# Antibody replacements against a thiamine-binding protein domain

The target was Thiamine-binding protein domain-containing protein.

Target sequence: MATVTAGFQVLPNGKDVDTDGVIPKIVEVVQNSGLTYHVGPMETVIEGSIDDVFNVIKSAQQVGIDEGASDVLTNIKLHYHKDGVSIKDKLTHVNEGMQGK

Starting Fv, with heavy chain (HC) and light chain (LC) each numbered sequentially: VH: QVQLQESGPGLVKPSETLSLTCTVSGYSLKYIGYYGWIRQPPGKGLEWIGSIYNTGTTYYNPSLKTRVTISVDTSKNQFSLKLSSVTAADTAVYYCARIVNPNEYYATPNSLVLDIWGQGTMVTVSS VL: QSALTQPPSASGSPGQSVTISCTGTSSLDIGDLYISWYQQHPGKAPKLMIYEDSNRPSGVPDRFSGSKSGNTASLTVSGLQAEDEADYYCSSVTEDGITVFGGGTKLTVL

Co-folded model of the target and the binder:
Amino acid sequence: MATVTAGFQVLPNGKDVDTDGVIPKIVEVVQNSGLTYHVGPMETVIEGSIDDVFNVIKSAQQVGIDEGASDVLTNIKLHYHKDGVSIKDKLTHVNEGMQGK
Amino acid sequence: QVQLQESGPGLVKPSETLSLTCTVSGYSLKYIGYYGWIRQPPGKGLEWIGSIYNTGTTYYNPSLKTRVTISVDTSKNQFSLKLSSVTAADTAVYYCARIVNPNEYYATPNSLVLDIWGQGTMVTVSS
Amino acid sequence: QSALTQPPSASGSPGQSVTISCTGTSSLDIGDLYISWYQQHPGKAPKLMIYEDSNRPSGVPDRFSGSKSGNTASLTVSGLQAEDEADYYCSSVTEDGITVFGGGTKLTVL
Repeated sequence: MATVTAGFQVLPNGKDVDTDGVIPKIVEVVQNSGLTYHVGPMETVIEGSIDDVFNVIKSAQQVGIDEGASDVLTNIKLHYHKDGVSIKDKLTHVNEGMQGK
Repeated sequence: QVQLQESGPGLVKPSETLSLTCTVSGYSLKYIGYYGWIRQPPGKGLEWIGSIYNTGTTYYNPSLKTRVTISVDTSKNQFSLKLSSVTAADTAVYYCARIVNPNEYYATPNSLVLDIWGQGTMVTVSS
Repeated sequence: QSALTQPPSASGSPGQSVTISCTGTSSLDIGDLYISWYQQHPGKAPKLMIYEDSNRPSGVPDRFSGSKSGNTASLTVSGLQAEDEADYYCSSVTEDGITVFGGGTKLTVL
């Protein structure tokens, strides 16, 4: 019920994997999720139910394997609060500071 | 490249069940994905029937909800539509479509679109 | 009866601009919702032309533009060409996850 926010990064390993070719397919998974997201240079942040968030991460991991990786290291940062957590709320103080008031 | 193709009988008798299948190629249904069914009666507009995640979670048009079942078979890479108790009013072209957030860098709420459509299949309800 | 209202037809001559409106009804205020636009040629599936009120997908010519003000969204086709003759549908996704289409506008190129 409570909305979670997760940052994740999929790091595929293996001699047969084209890591640059995997990135667009992971972005496609995120676009197909129907969730709120922000794709950054270091990680992707997603917002949704805990089940939906982990379904996206599982799909992204599987893309790495299906594209030739022998193993995948996935870094996940998950923020949970009983009343929910949103990307918008996390950015409120940053945006106000950048405006200079 | 992702493609969607509808299949099923083109003729259905009144009171029976209309049954269609959409085959997805170029993307595995083992991955998270969201798909819809849309219909268009001859000479009329588009009507959303319902949608399904690859996980089986469904959303239905309230006007059709009591007669509609949408399901997914990940092993066949297909999702399906069943519409029960059909009448002549259910005669239409039926489309399946992929539902996505269109921006690859960010998404905002309610920004979903239908970016890839099947070619459509005509279903006629007639004795 | 759609929750989004479109004129049933619109027309223009080659090279002109035509604007097609999409207005929310009492059952749906689109001021806080995104509007997308689809083009449909006879016998073909719809094609996405505009998303998030005003953005064009890759491959859609820039003579197609979208805007929204208050409860009315607009699709403008400038430099009208013969192949622009088609039906045009606006669409929105409600807060409940319901997809709604407008009734459609038949655009005729004179």

All structures and binding outcomes here rest on computational prediction, not on measurement.

## HC loops at the target's helices and strand

Step 1. With HC I32->V/E104->Y, the binder was predicted to bind more avidly, and this became the current lead. In CDR-H1, V32 kept the packing on target S33 and V56 and the backbone hydrogen bond to S59, and added packing on N55. In CDR-H3, E104 had only grazed the target, whereas Y104 packed on target V27. An aromatic ring plausibly suits that nonpolar side chain better than a carboxylate, but either replacement could have supplied the gain.

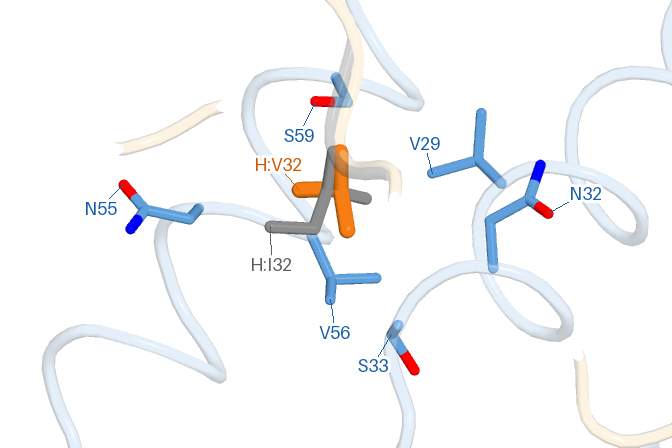
HC I32->V beside target S33, N55, V56 and S59, with the old side chain gray, the new one orange and target residues blue. The close-ups each come from a single predicted structure, whose polar contacts are dashed; only those that persist from model to model count as bonds in the text.

Step 2. As long as HC Y53->N was included, the binder was expected to underperform the current lead. This CDR-H2 tyrosine had packed on target S33 and hydrogen-bonded to its backbone. Asparagine, probably too short to do either, only brushed target D52.

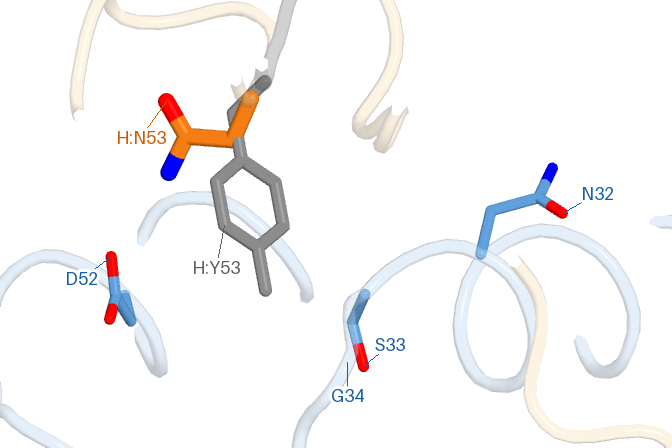
HC Y53->N with target N32, S33, G34 and D52.

Step 3. Once HC N103->W was introduced, the modelled interaction weakened sharply. This CDR-H3 position kept its backbone hydrogen bond to target Y37, but hydrogen bonds disappeared from HC Y27 to target N32, HC N101 to target Q31, and HC Y105 to target V39. New contacts around target Q31 and N32 did not compensate. The replacement seemed to disturb how the loop sat.

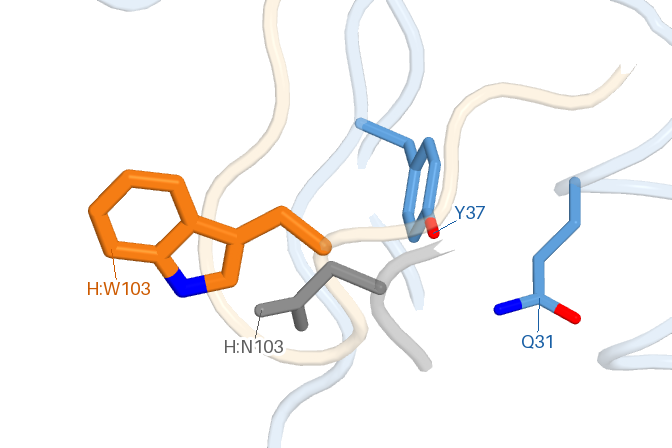
HC N103->W with target Q31 and Y37.

Step 4. With HC Y31->K, predicted binding was far less avid. The CDR-H1 tyrosine had lain against target V29, S59, Q62 and V63 and hydrogen-bonded to D66. Lysine held no steady contact, despite that nearby acid. The HC K30 salt bridge to target D66 and the HC V32 bond to target S59 also went, suggesting that the ring anchored its neighbors.

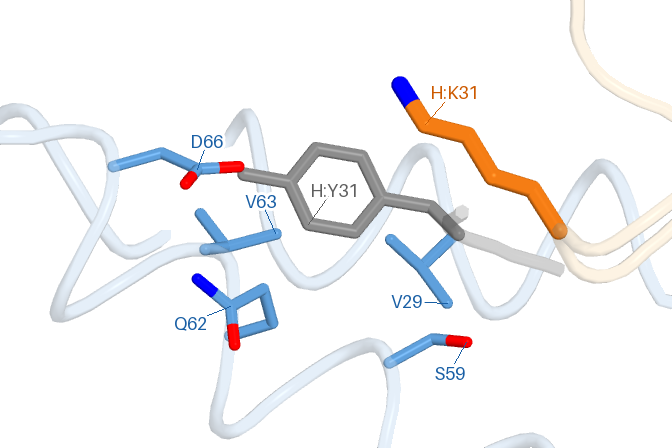
HC Y31->K with target V29, S59, Q62, V63 and D66.

## CDR-H3 along the target's strand

Step 5. Carrying HC G33->Q/N103->S, the binder was expected to fall far behind the current lead. Q33, like the glycine, scarcely reached target N32. S103 kept the backbone bond to target Y37 and added one to Q31, while HC N101 lost its backbone bond to target Y37. These modest shifts did not explain so large a drop, and neither replacement could be singled out.

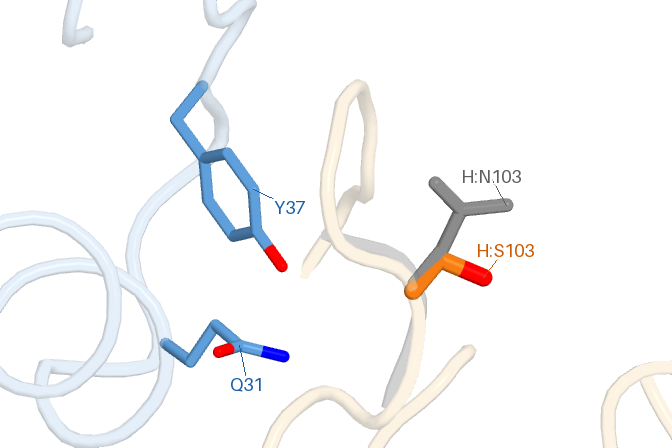
HC N103->S with target Q31 and Y37.

Step 6. Once HC N101->H was introduced, the computed interaction became much weaker. Asparagine had hydrogen-bonded to target Q31, L35 and Y37 and packed on Y37. Histidine kept most of this and added contacts with target G34, but lost the backbone bond to Y37. Its larger ring may have fitted poorly here, though the contacts gave little sign of it.

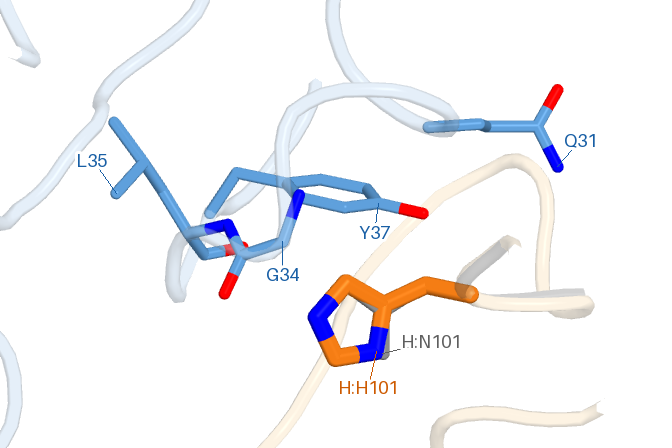
HC N101->H with target Q31, G34, L35 and Y37.

Step 7. With HC P109->I, the binder was predicted to bind less avidly. Proline had packed on target T36, while isoleucine found no lasting contact. Proline's rigid ring may have held this stretch of CDR-H3 against the strand.

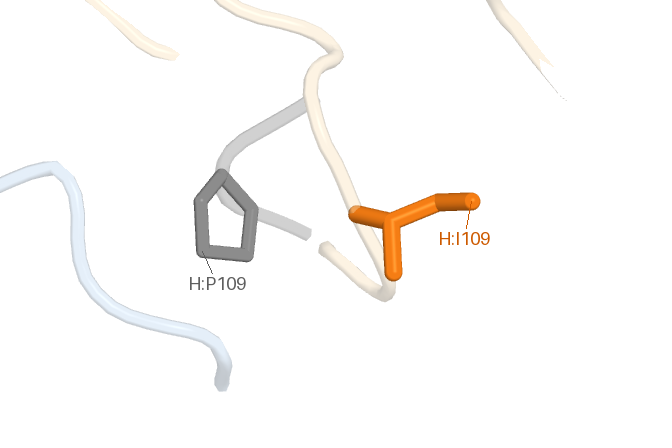
HC P109->I, with the old binder laid onto the new pose and no target residue close enough to draw.

## Around target N32, S33 and G34

Step 8. As long as HC Y27->R/Y34->F was included, the binder was expected to trail the current lead. Y27 in CDR-H1 had packed on target E28 and hydrogen-bonded to N32, whereas arginine only packed on N32. Position 34 stayed at the fringe of target N32. HC R98 lost its salt bridge to target E28, and HC N101 its backbone bond to target Y37. The lost polar contacts may explain the decline, although the replacements were not separated.

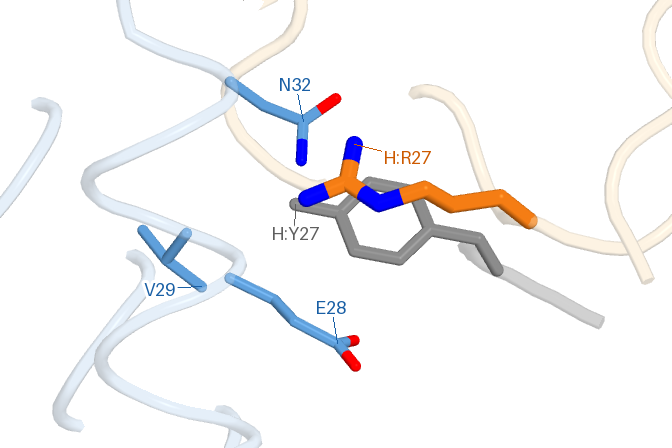
HC Y27->R with target E28, V29 and N32.

Step 9. Once HC N103->V/L112->F was introduced, the predicted interaction weakened greatly. N103 had made its backbone bond to target Y37, and L112, also in CDR-H3, had just skimmed target G34. The variant could not be placed on the target with confidence, so its contacts offered no explanation.

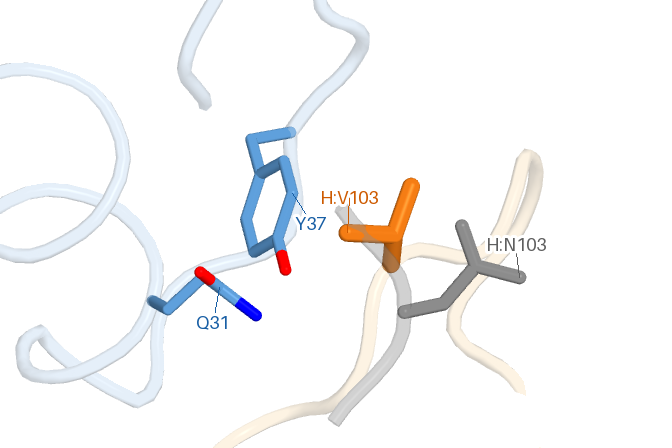
HC N103->V near target Q31 and Y37, with the variant laid onto the earlier design's pose.

Step 10. With HC Y34->W/T57->R, the model gave more avid binding, and both replacements were carried into the current lead. Y34 had hardly met target N32, but W34 hydrogen-bonded to the backbone of target S33, presumably through its indole NH. In CDR-H2, T57 had made no steady contact, while the longer, positive R57 formed a salt bridge with target D52. HC Y53 switched its hydrogen bond from target S33 to N55, and HC P109 and L112 gained packing on target L35 and G34, respectively. Either new polar contact could have helped.

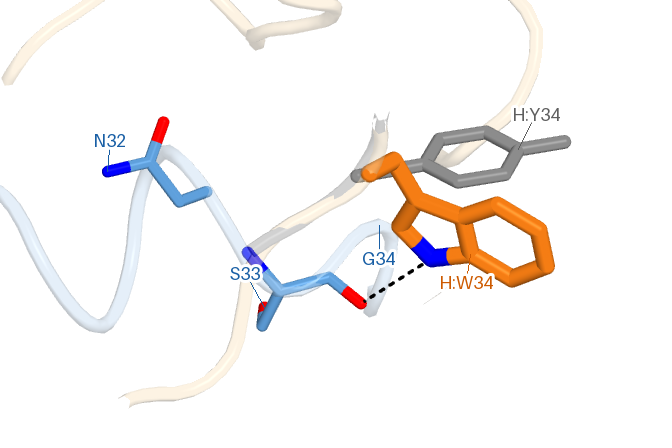
HC Y34->W with target N32, S33 and G34.

## Target Y37, H38 and the D66 helix

Step 11. Carrying HC Y106->H/P109->R, the binder was predicted to underperform the current lead. Y106 had packed on target H38, but the smaller histidine only grazed T36 and Y37. R109 gave up proline's packing on target L35 and T36, echoing step 7. Hydrogen bonds also shifted around target Q31, N32 and N55. Lost packing along the strand was a plausible cause.

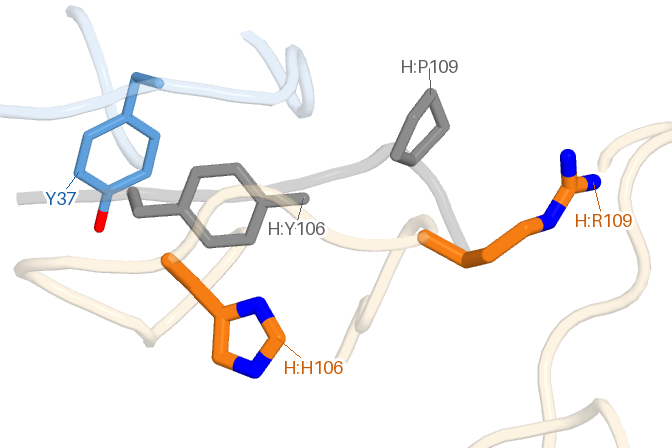
HC Y106->H/P109->R near target Y37, with the old binder laid onto the new pose.

Step 12. Once HC N103->I was introduced, the computed interaction weakened. The backbone bond to target Y37 again survived. HC W34 and Y35 gained hydrogen bonds to target N32, but HC N101 lost one to target Q31, HC Y53 lost its bond to target N55, and HC V32 left target S33. Every variant at 103 had fared worse, so asparagine may support the loop's shape in a way its target contacts did not show.

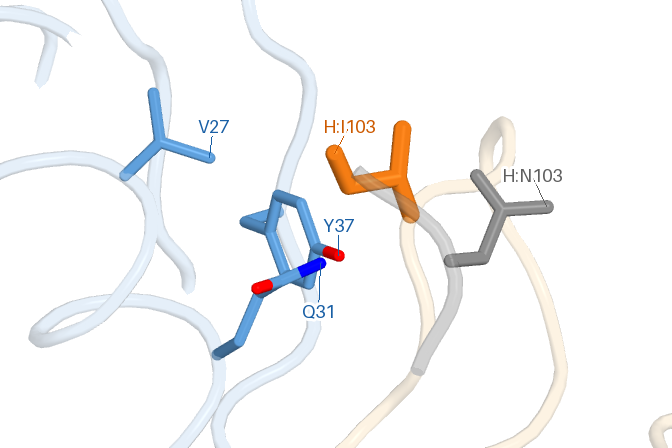
HC N103->I with target V27, Q31 and Y37.

Step 13. With HC Y31->R/A107->L, the binder was expected to bind far less avidly. Y31 had packed on target S59, Q62 and V63 and bonded to D66, while A107 in CDR-H3 had packed on target Y37 and paired with its backbone. No reliable pose emerged. Losing the tyrosine fitted step 4, though the bulkier leucine may also have contributed.

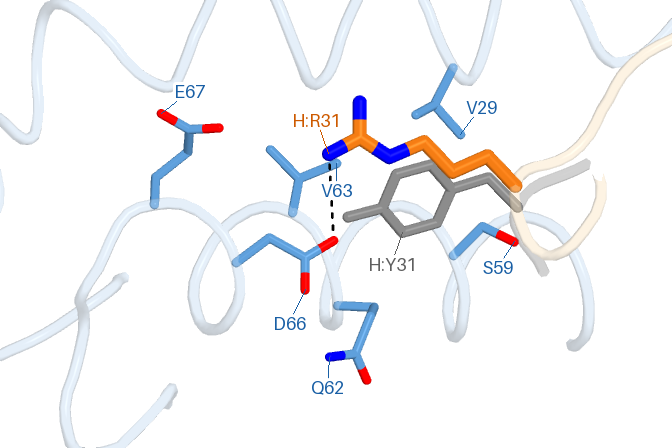
HC Y31->R with target V29, S59, Q62, V63, D66 and E67.

## CDR-H3 at target Q31 and N32

Step 14. As long as HC V100->T was included, the binder was predicted to outbind the current lead, which it replaced. Valine had merely packed on target Q31 and N32. Threonine, similar in shape but bearing a hydroxyl, hydrogen-bonded to the Q31 backbone and to N32. This polar end of the helix apparently preferred a polar partner.

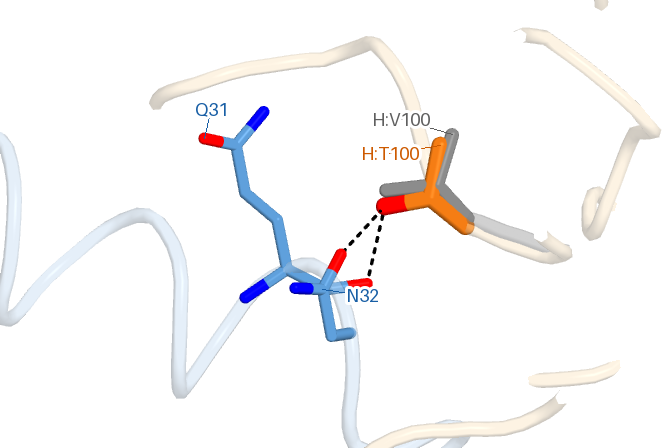
HC V100->T with target Q31 and N32.

Step 15. Once HC I99->L/N101->A was introduced, the modelled interaction persisted essentially unaltered, and the current lead was kept. Position 99 remained marginal to target N32. A101 preserved the backbone bonds to target Q31 and the packing on Y37. Together with step 6, this suggested that position 101 worked largely through its backbone and accepted a smaller side chain more readily than a larger one.

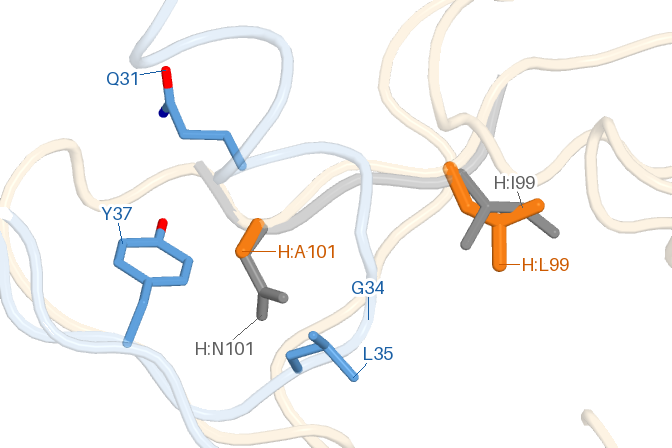
HC I99->L/N101->A with target Q31, G34, L35 and Y37.

## What the target wants from a binder

The best design came from step 14 and carried HC I32->V/Y34->W/T57->R/V100->T/E104->Y. It was predicted to bind far better than the starting Fv, with a confidently modelled interface.

Final sequence: VH: QVQLQESGPGLVKPSETLSLTCTVSGYSLKYVGWYGWIRQPPGKGLEWIGSIYNTGRTYYNPSLKTRVTISVDTSKNQFSLKLSSVTAADTAVYYCARITNPNYYYATPNSLVLDIWGQGTMVTVSS VL: QSALTQPPSASGSPGQSVTISCTGTSSLDIGDLYISWYQQHPGKAPKLMIYEDSNRPSGVPDRFSGSKSGNTASLTVSGLQAEDEADYYCSSVTEDGITVFGGGTKLTVL

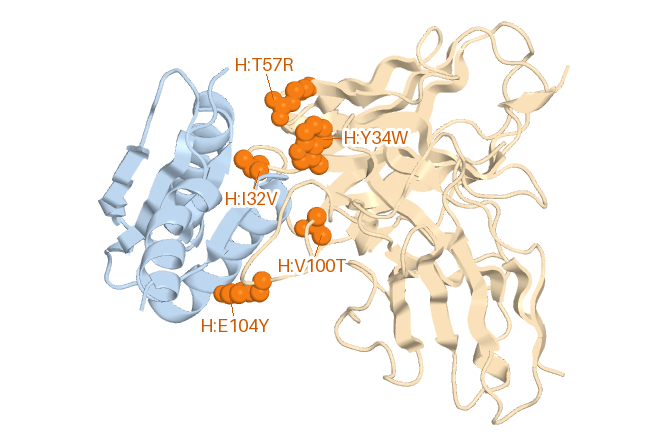
The final complex, with the target pale blue, the binder pale orange and side chains that differ from the start as orange spheres.

The predictions favored an interface carried by the HC, with the LC unchanged. On the helices, they favored tyrosine at HC 31 against target S59, Q62, V63 and D66, and tyrosines at HC 27 and 53 to reach target N32 and N55. Positive side chains met the target's acids: HC K30 with D66, R57 with D52 and R98 with E28. A small hydroxyl side chain at HC 100 suited target Q31 and N32. HC V32, W34 and Y104 added packing or hydrogen bonding, although they, like R57, were tested only in pairs.

Along the strand, the predictions favored CDR-H3 backbone bonds to target Y37 and V39, with asparagine at HC 103, a small residue at 101, proline at 109, and probably Y106 and A107 retained. They disfavored trading the contacting tyrosines for basic or shorter residues, enlarging HC 101, and replacing HC N103 or P109.